Researcher: The surface this nanobody covers is a helical patch of leucines and isoleucines, mixed with serines and charged side chains, on immunity protein 51 of a Chryseobacterium polymorphic toxin system.

The target is: MGIILNNNVVWGPKKAISEAFFEDISYIIKDKKDYDILQLEIDKSIFYYTWTLDYRNKSLSDLLLFSSLVDMLIEKFDEIYEDRLNENIIQVYKSSISDLRNILIKSIENY

The starting nanobody is: DVQLQASGGGSVQAGGSLRLSCVASQNVSSFKFMGWYRQVPGSQRERVALILNNSPDYAGSVEGRFTISRDNAKNSIYLQMNNLKPEDSAVYYCRALRGQFYWGQGTQVTVSS

Predicted complex (target, then binder):
């Protein structure tokens, strides 16, 4: 599914990429106290198979917190996928996260 | 409350360089979103370069030619503009987010061919 932002802008990659993304962001923020509420939201989405975060009614600070998580994944991406970086699906996933970052920048700008 | 002061604009021939500076009244390390926008008369302000969560983002038209940087000691962000083109001519504004967005005063950049 993906990420829903203001004006119904949607980041919705292929199912496999959405699943990997939610599992990766859940792992990255594990035991990070500032992310406790977001952690619950991500883990509920995984548990109920919705694979979706909806930011249409969330605050600018919530959006900024999510943006910091996305940037942490970008920073750690090559480490996480070291053995698989030359696979086409991993390069598509990496490009999809870059697209998400661009969409988030626009949402923050226009908040 | 944040005050931003942009400077460093001027006139330059195509292919030349300029460096813009933006000094903030608050520590620039505390801004998760800060950067540069530009505007030509009759158009809306457009994003040029920014830093979000310590990582840069560039408009496609300036990537590889412009570099955004932060200097915490001088409480400033900079825009190094190389290989300038006439289409880079605009008023440049710095912008920062702390609770809400703030704009600096514009600084004019004019690139002649």
């Amino acid at each position: 599914m993906g990420i829903i932002l203001n004006n119904n802008v949607v980041w919705g990659p292929k199912k496999a990429i959405s699943e990997a993304f939610f599992e990766d962001i859940s792992y990255i923020i594990k035991d990070k106290k500032d992310y406790d509420i977001l952690q619950l939201e991500i883990d509920k989405s995984i548990f109920y198979y919705t694979w979706t975060l909806d930011y249409r009614n969330k605050s600018l600070s919530d959006l900024l917190l999510f943006s910091s998580l996305v940037d942490m994944l970008i920073e750690k991406f090559d480490e996480i996928y070291e053995d698989r970086l030359n696979e086409n699906i991993i390069q598509v996933y990496k490009s999809s996260i870059s697209d998400l970052r661009n969409i988030l920048i626009k949402s923050i700008e226009n908040y | 409350d944040v005050q931003l002061q942009a400077s460093g604009g001027g006139s330059v021939q195509a292919g030349g360089s300029l460096r813009l500076s933006c000094v903030a009244s608050q520590n620039v390390s505390s801004f998760k979103f800060m950067g540069w926008y530009r505007q030509v008369p009759g158009s809306q302000r457009e994003r040029v370069a920014l830093i979000l969560n310590n990582s840069p983002d560039y408009a496609g038209s300036v990537e590889g030619r412009f570099t955004i940087s932060r200097d915490n000691a001088k409480n400033s962000i900079y825009l190094q503009m190389n290989n300038l083109k006439p289409e880079d001519s605009a008023v440049y504004y710095c912008r920062a987010l702390r609770g809400q967005f703030y704009w600096g005063q514009g600084t004019q950049v004019t690139v002649s061919s």

How do they meet?

Modeller: Every structure and binding effect here is predicted by computation, not measured at the bench. Numbering runs sequentially along each chain, without an antibody scheme. The binder's F33, L50, L52, D57 and F101 gather around the target's I105, I108 and E109, while its Y37, R47 and R95 make polar contacts with E109. Binder N53 meets target S67, S68 and D71, the CDR2 backbone hydrogen-bonds to target R101, and binder L97 rests on target L60 and L64.

Researcher: Each step makes a swap in the parent sequence, the best binder so far. What does D to R at position 57, in CDR2, do?

Modeller: It is predicted to be deleterious. D57 lies against target I105, whereas the arginine hydrogen-bonds to target N102 and presses on the positive R101. Binder L52, N53 and S55 lose contacts too, so charge repulsion may be unsettling the loop.

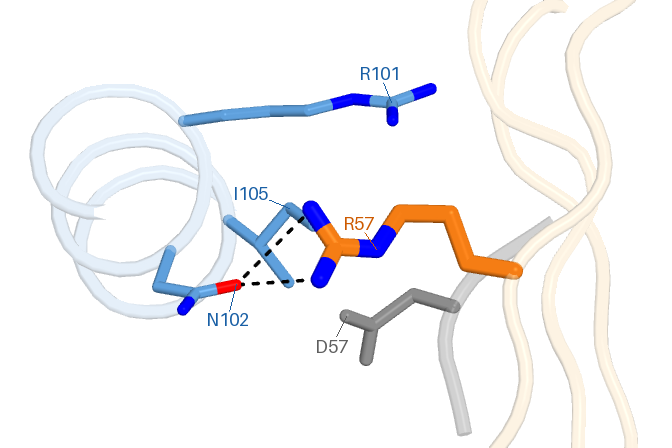
D to R at position 57 near target R101, N102 and I105, with the old side chain gray, the new one orange and target residues blue. The close-ups each come from a single predicted structure, whose polar contacts are dashed; some don't hold up in repeat predictions, and the text doesn't count them.

Researcher: And L to M at position 50, also in CDR2?

Modeller: Computed binding goes down sharply. Methionine touches target I105 as leucine does, but the binder shifts and its L52 comes away from I105. The branched shape of leucine may seat this region better than a longer, flexible chain.

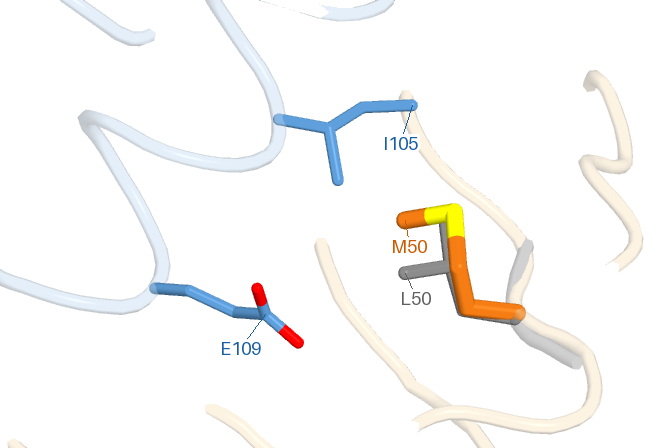
L to M at position 50, with target I105 and E109.

Researcher: What about D to T at position 57?

Modeller: It outperforms in silico and becomes the parent sequence. Threonine keeps the contact with target I105 and adds a hydrogen bond to target R101, although binder L52 leaves I105. Carrying both a methyl and a hydroxyl, it plausibly suits this boundary between nonpolar and charged surface.

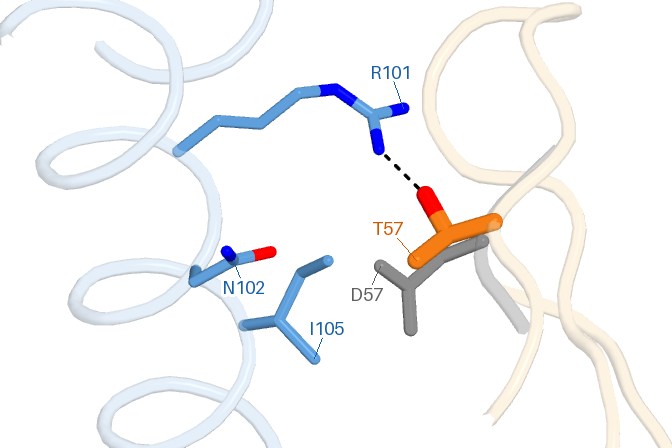
D to T at position 57, with target R101, N102 and I105.

Researcher: How does R to T at position 95, in CDR3, fare?

Modeller: It is predicted to be strongly deleterious. R95 hydrogen-bonds to the backbone of target E109, and with threonine the binder has no reliable placement. The short side chain probably cannot span that gap.

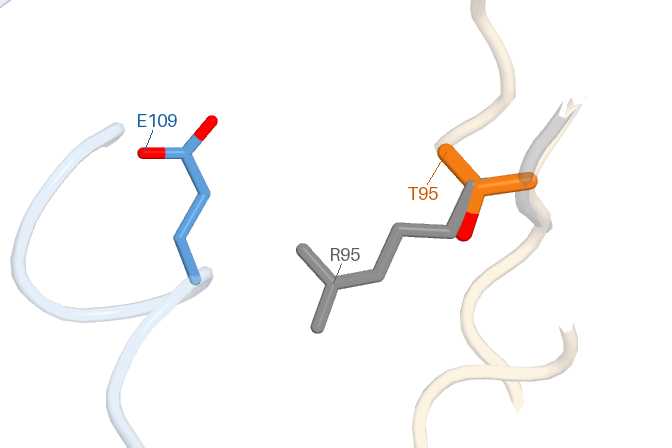
R to T at position 95, overlaid on the parent's pose, with target E109.

Researcher: What happens with N to Y at position 53, in CDR2?

Modeller: The variant underperforms badly in silico. N53 nestles against target S68 and D71, hydrogen-bonding to D71 and to the side chain and backbone of S67. Tyrosine yields no dependable complex, perhaps because its ring is too bulky for this polar spot.

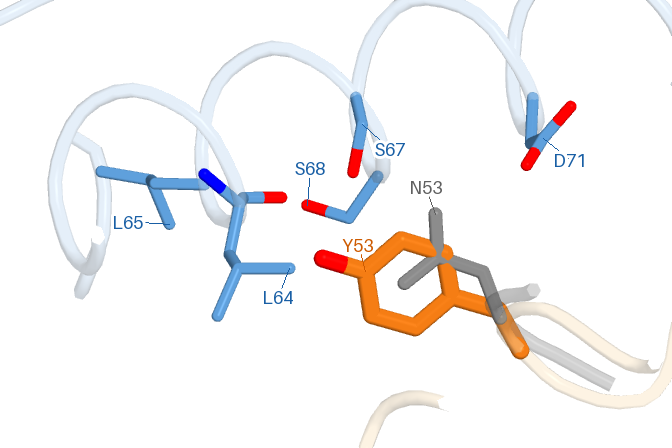
N to Y at position 53, overlaid on the parent's pose, with target L64, L65, S67, S68 and D71.

Researcher: And F to I at position 33, in CDR1?

Modeller: Computed binding falls steeply. In the parent sequence, F33 spreads over target I105, I108 and E109, while the isoleucine variant cannot be positioned with confidence. Hydrophobicity alone seems a poor substitute for a broad, flat ring.

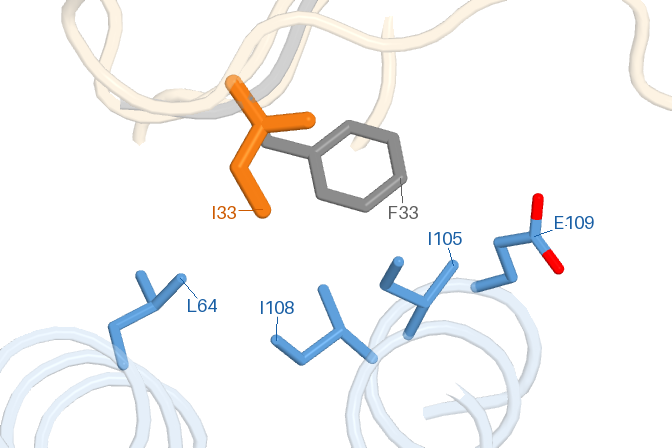
F to I at position 33, overlaid on the parent's pose, with target L64, I105, I108 and E109.

Researcher: What does S to R at position 55, in CDR2, do?

Modeller: Computed binding goes up, so the parent sequence now carries R55 alongside T57. Serine offers just a backbone hydrogen bond to target R101. Arginine keeps it, lies along target I74 and R101, and forms salt bridges with target D71 and E75. Those acidic partners appear to outweigh both the like charge of R101 and the loss of binder L52's packing against it.

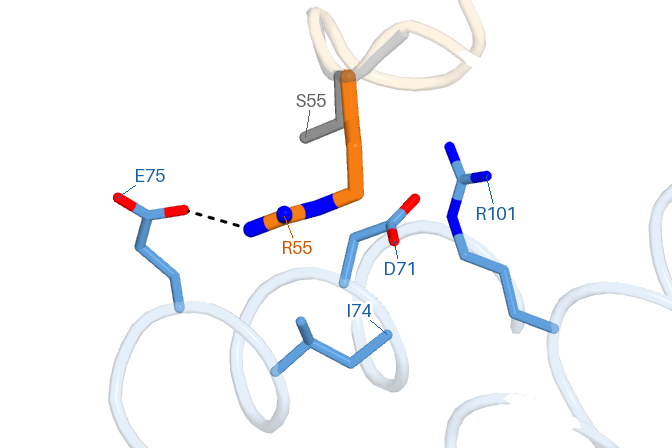
S to R at position 55, with target D71, I74, E75 and R101.

Researcher: How about F to L at position 33?

Modeller: This swap underperforms the parent sequence in silico. Here F33 rests on target I108 and E109, but leucine only grazes I108. Binder K32 gains a contact with target L64, apparently too little to replace the ring's coverage.

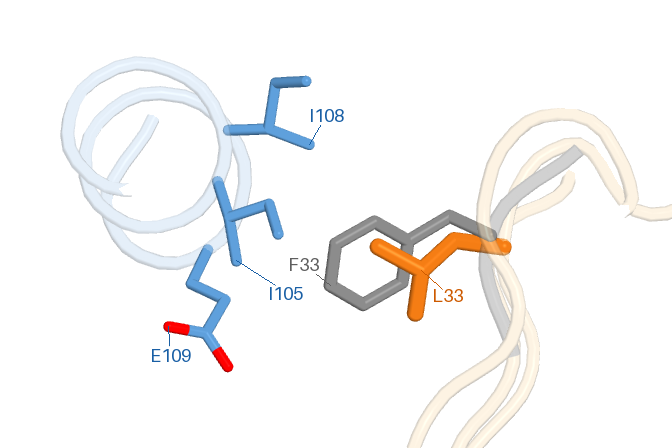
F to L at position 33, with target I105, I108 and E109.

Researcher: And next door in CDR1, K to N at position 32?

Modeller: It is predicted to be deleterious. K32 has no consistent target contact in the parent sequence, and asparagine merely brushes target L64. The contacts do not explain this result.

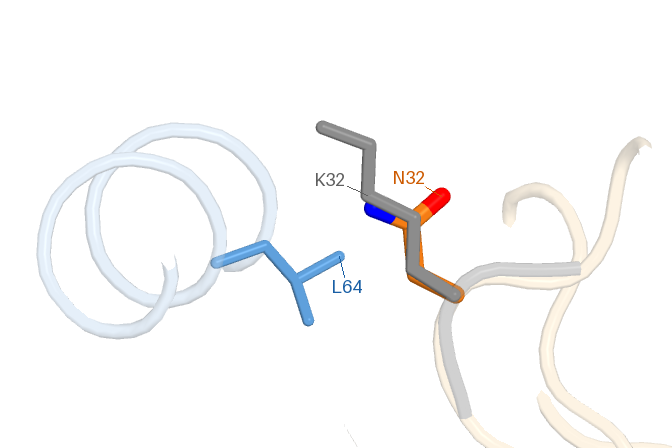
K to N at position 32, with target L64.

Researcher: What comes of F to K at position 33?

Modeller: Computed binding drops a long way. Where the ring covers target I108 and E109, lysine gives no trustworthy arrangement. Despite the acid nearby, a slender charged chain probably cannot replace aromatic packing against I108.

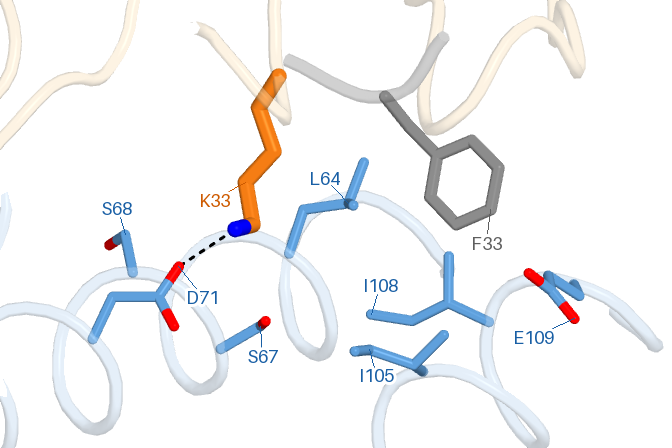
F to K at position 33, with target L64, S67, S68, D71, I105, I108 and E109.

Researcher: What about L to V at position 52, in CDR2?

Modeller: This step is predicted to be highly deleterious. L52 touches target I108 with its side chain and hydrogen-bonds to target R101 through its backbone. With valine the binding geometry is uncertain; being shorter and branched nearer the backbone, it may fail to reach I108.

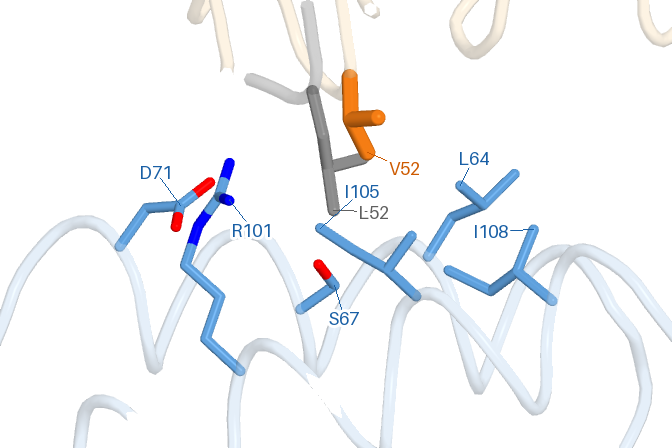
L to V at position 52, with target L64, S67, D71, R101, I105 and I108.

Researcher: And L to E at position 50?

Modeller: It underperforms by a wide margin in silico. L50 sits against target I105, and no convincing complex emerges with glutamate. A likely cost is burying a negative charge on nonpolar surface, near the target's own E109.

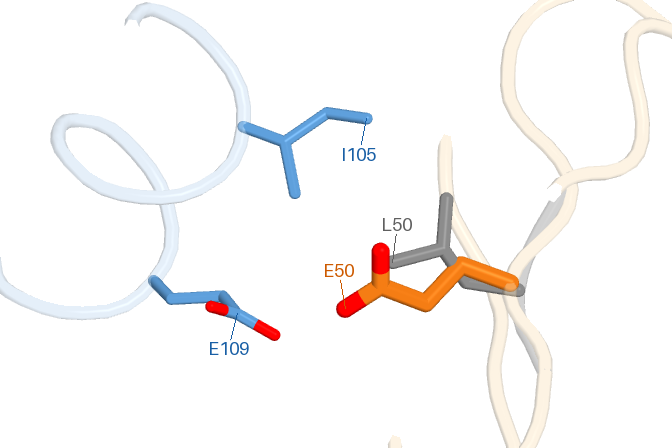
L to E at position 50, overlaid on the parent's pose, with target I105 and E109.

Researcher: How does F to R at the binder's position 101, in CDR3, fare?

Modeller: Computed binding goes down heavily. Binder F101 leans on target I108 and E109, whereas the arginine variant finds no reliable fit. Arginine could in principle pair with E109, but the ring's packing seems to matter more.

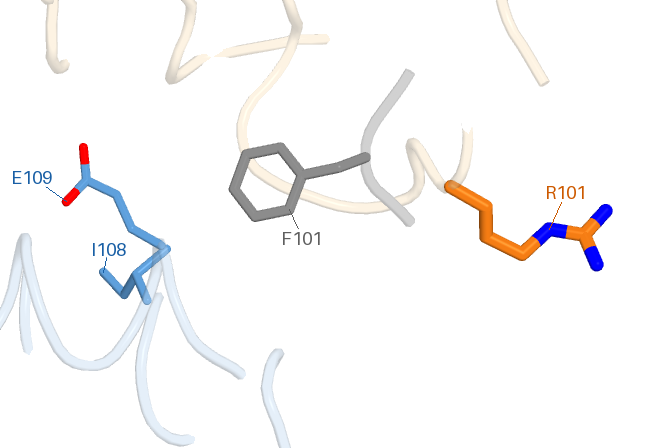
F to R at binder position 101, overlaid on the parent's pose, with target I108 and E109.

Researcher: And F to Y at position 101?

Modeller: That is predicted to be strongly deleterious. Tyrosine stays against target I108 and even hydrogen-bonds to its backbone, but no longer rests on E109. Accommodating the hydroxyl may move the ring, so a new hydrogen bond need not be a net gain.

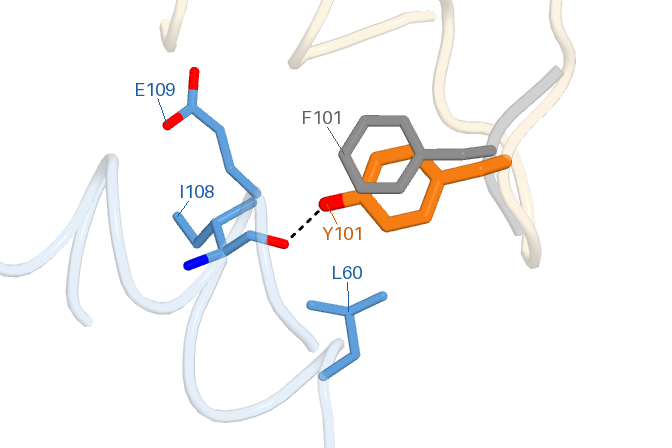
F to Y at binder position 101, with target L60, I108 and E109.

Researcher: What does L to I at position 52 do?

Modeller: The variant falls far below the parent sequence in silico. Isoleucine touches target I105, giving up leucine's contact with I108 and its backbone bond to R101. Binder L50 also leaves I105, and binder N53 loses its hydrogen bonds to target D71 and the S67 backbone. As with valine, branching close to the backbone may be the trouble, here disturbing the neighbours too.

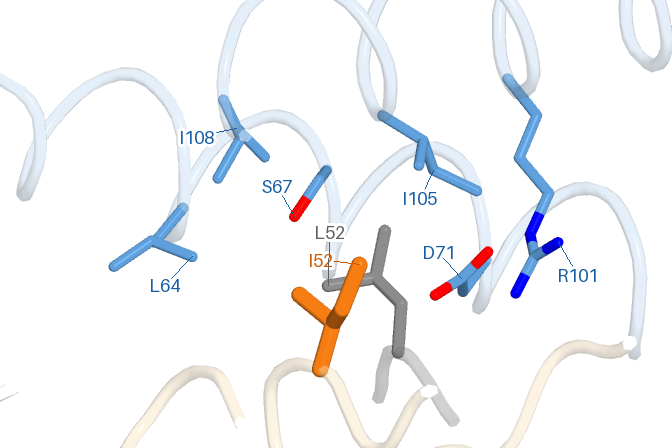
L to I at position 52, with target L64, S67, D71, R101, I105 and I108.

Researcher: How about G to I at position 99, in CDR3?

Modeller: Computed binding is much lower. G99 only skims target L60, and the variant has no well-defined placement, so contacts explain little. Glycine may allow a loop shape that isoleucine resists.

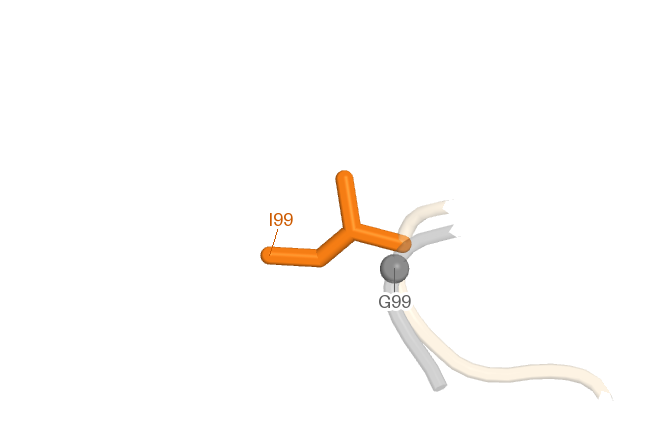
G to I at position 99, overlaid on the parent's pose.

Researcher: What happens with N to T at position 53?

Modeller: It underperforms severely in silico. Threonine still touches target S68 and hydrogen-bonds to D71, but lacks asparagine's bonds to S67. Binder L52 gains packing on target S67, R101 and I105, yet binder R55 loses its salt bridge to D71 and binder R95 its bond to the E109 backbone. The asparagine amide seems to help align the wider interface.

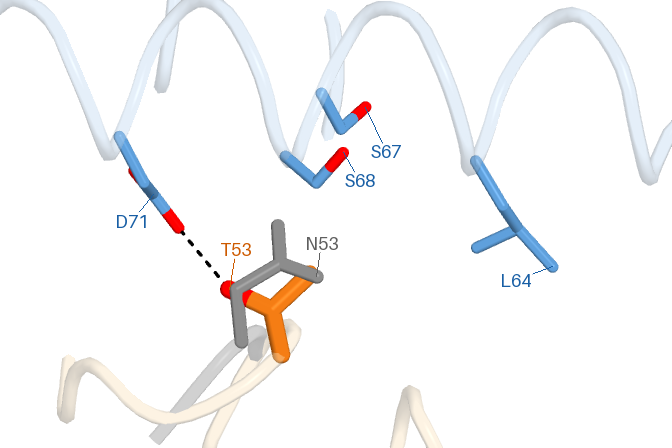
N to T at position 53, with target L64, S67, S68 and D71.

Researcher: And G to L at position 99?

Modeller: The swap is predicted to be very deleterious. Glycine's faint touch on target L60 gives way to an uncertain complex. Since leucine and isoleucine fare alike, the loop may need glycine's small size or flexibility, though the contacts cannot establish that.

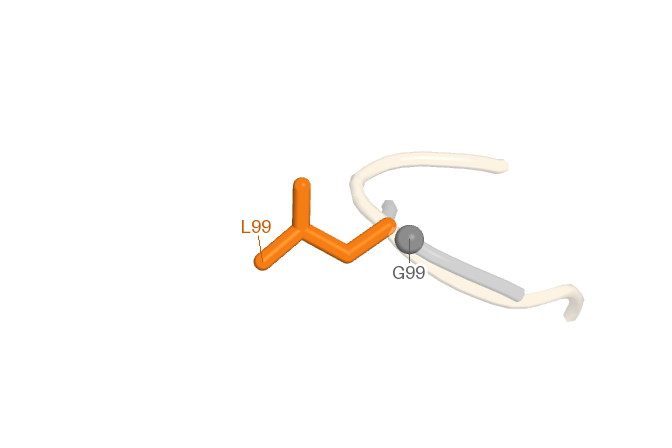
G to L at position 99, overlaid on the parent's pose.

Researcher: Which design is best overall?

Modeller: The one carrying D to T at position 57 and S to R at position 55. It far outperforms the start in silico, and its interface is predicted with confidence.

Its sequence is: DVQLQASGGGSVQAGGSLRLSCVASQNVSSFKFMGWYRQVPGSQRERVALILNNRPTYAGSVEGRFTISRDNAKNSIYLQMNNLKPEDSAVYYCRALRGQFYWGQGTQVTVSS

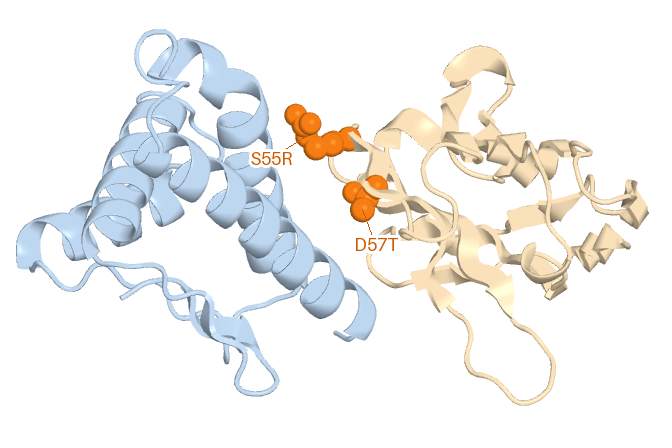
The whole final complex, with the target pale blue, the binder pale orange and the side chains that differ from the start as orange spheres.

Researcher: So what does this target want from a binder?

Modeller: The predictions favor closely fitted nonpolar side chains around target I105 and I108: phenylalanine at binder positions 33 and 101, and leucine at 50 and 52. They also favor asparagine at 53 for target S67 and D71, and arginine's reach at 95 for the E109 backbone. Binder Y37 and R47 engage E109 too, and L97 covers target L60 and L64, though no swap tests them.

The computed gains lie in CDR2, beside target R101: a small, neutral hydrogen-bonding side chain at 57, and a long positive one at 55 that reaches target D71 and E75. The predictions argue against positive charge near R101 without an acidic partner, charges in the nonpolar core, bulky replacements for binder G99, and asparagine in place of binder K32. In the core they disfavor even conservative swaps, which suggests that shape matters there as much as chemical class.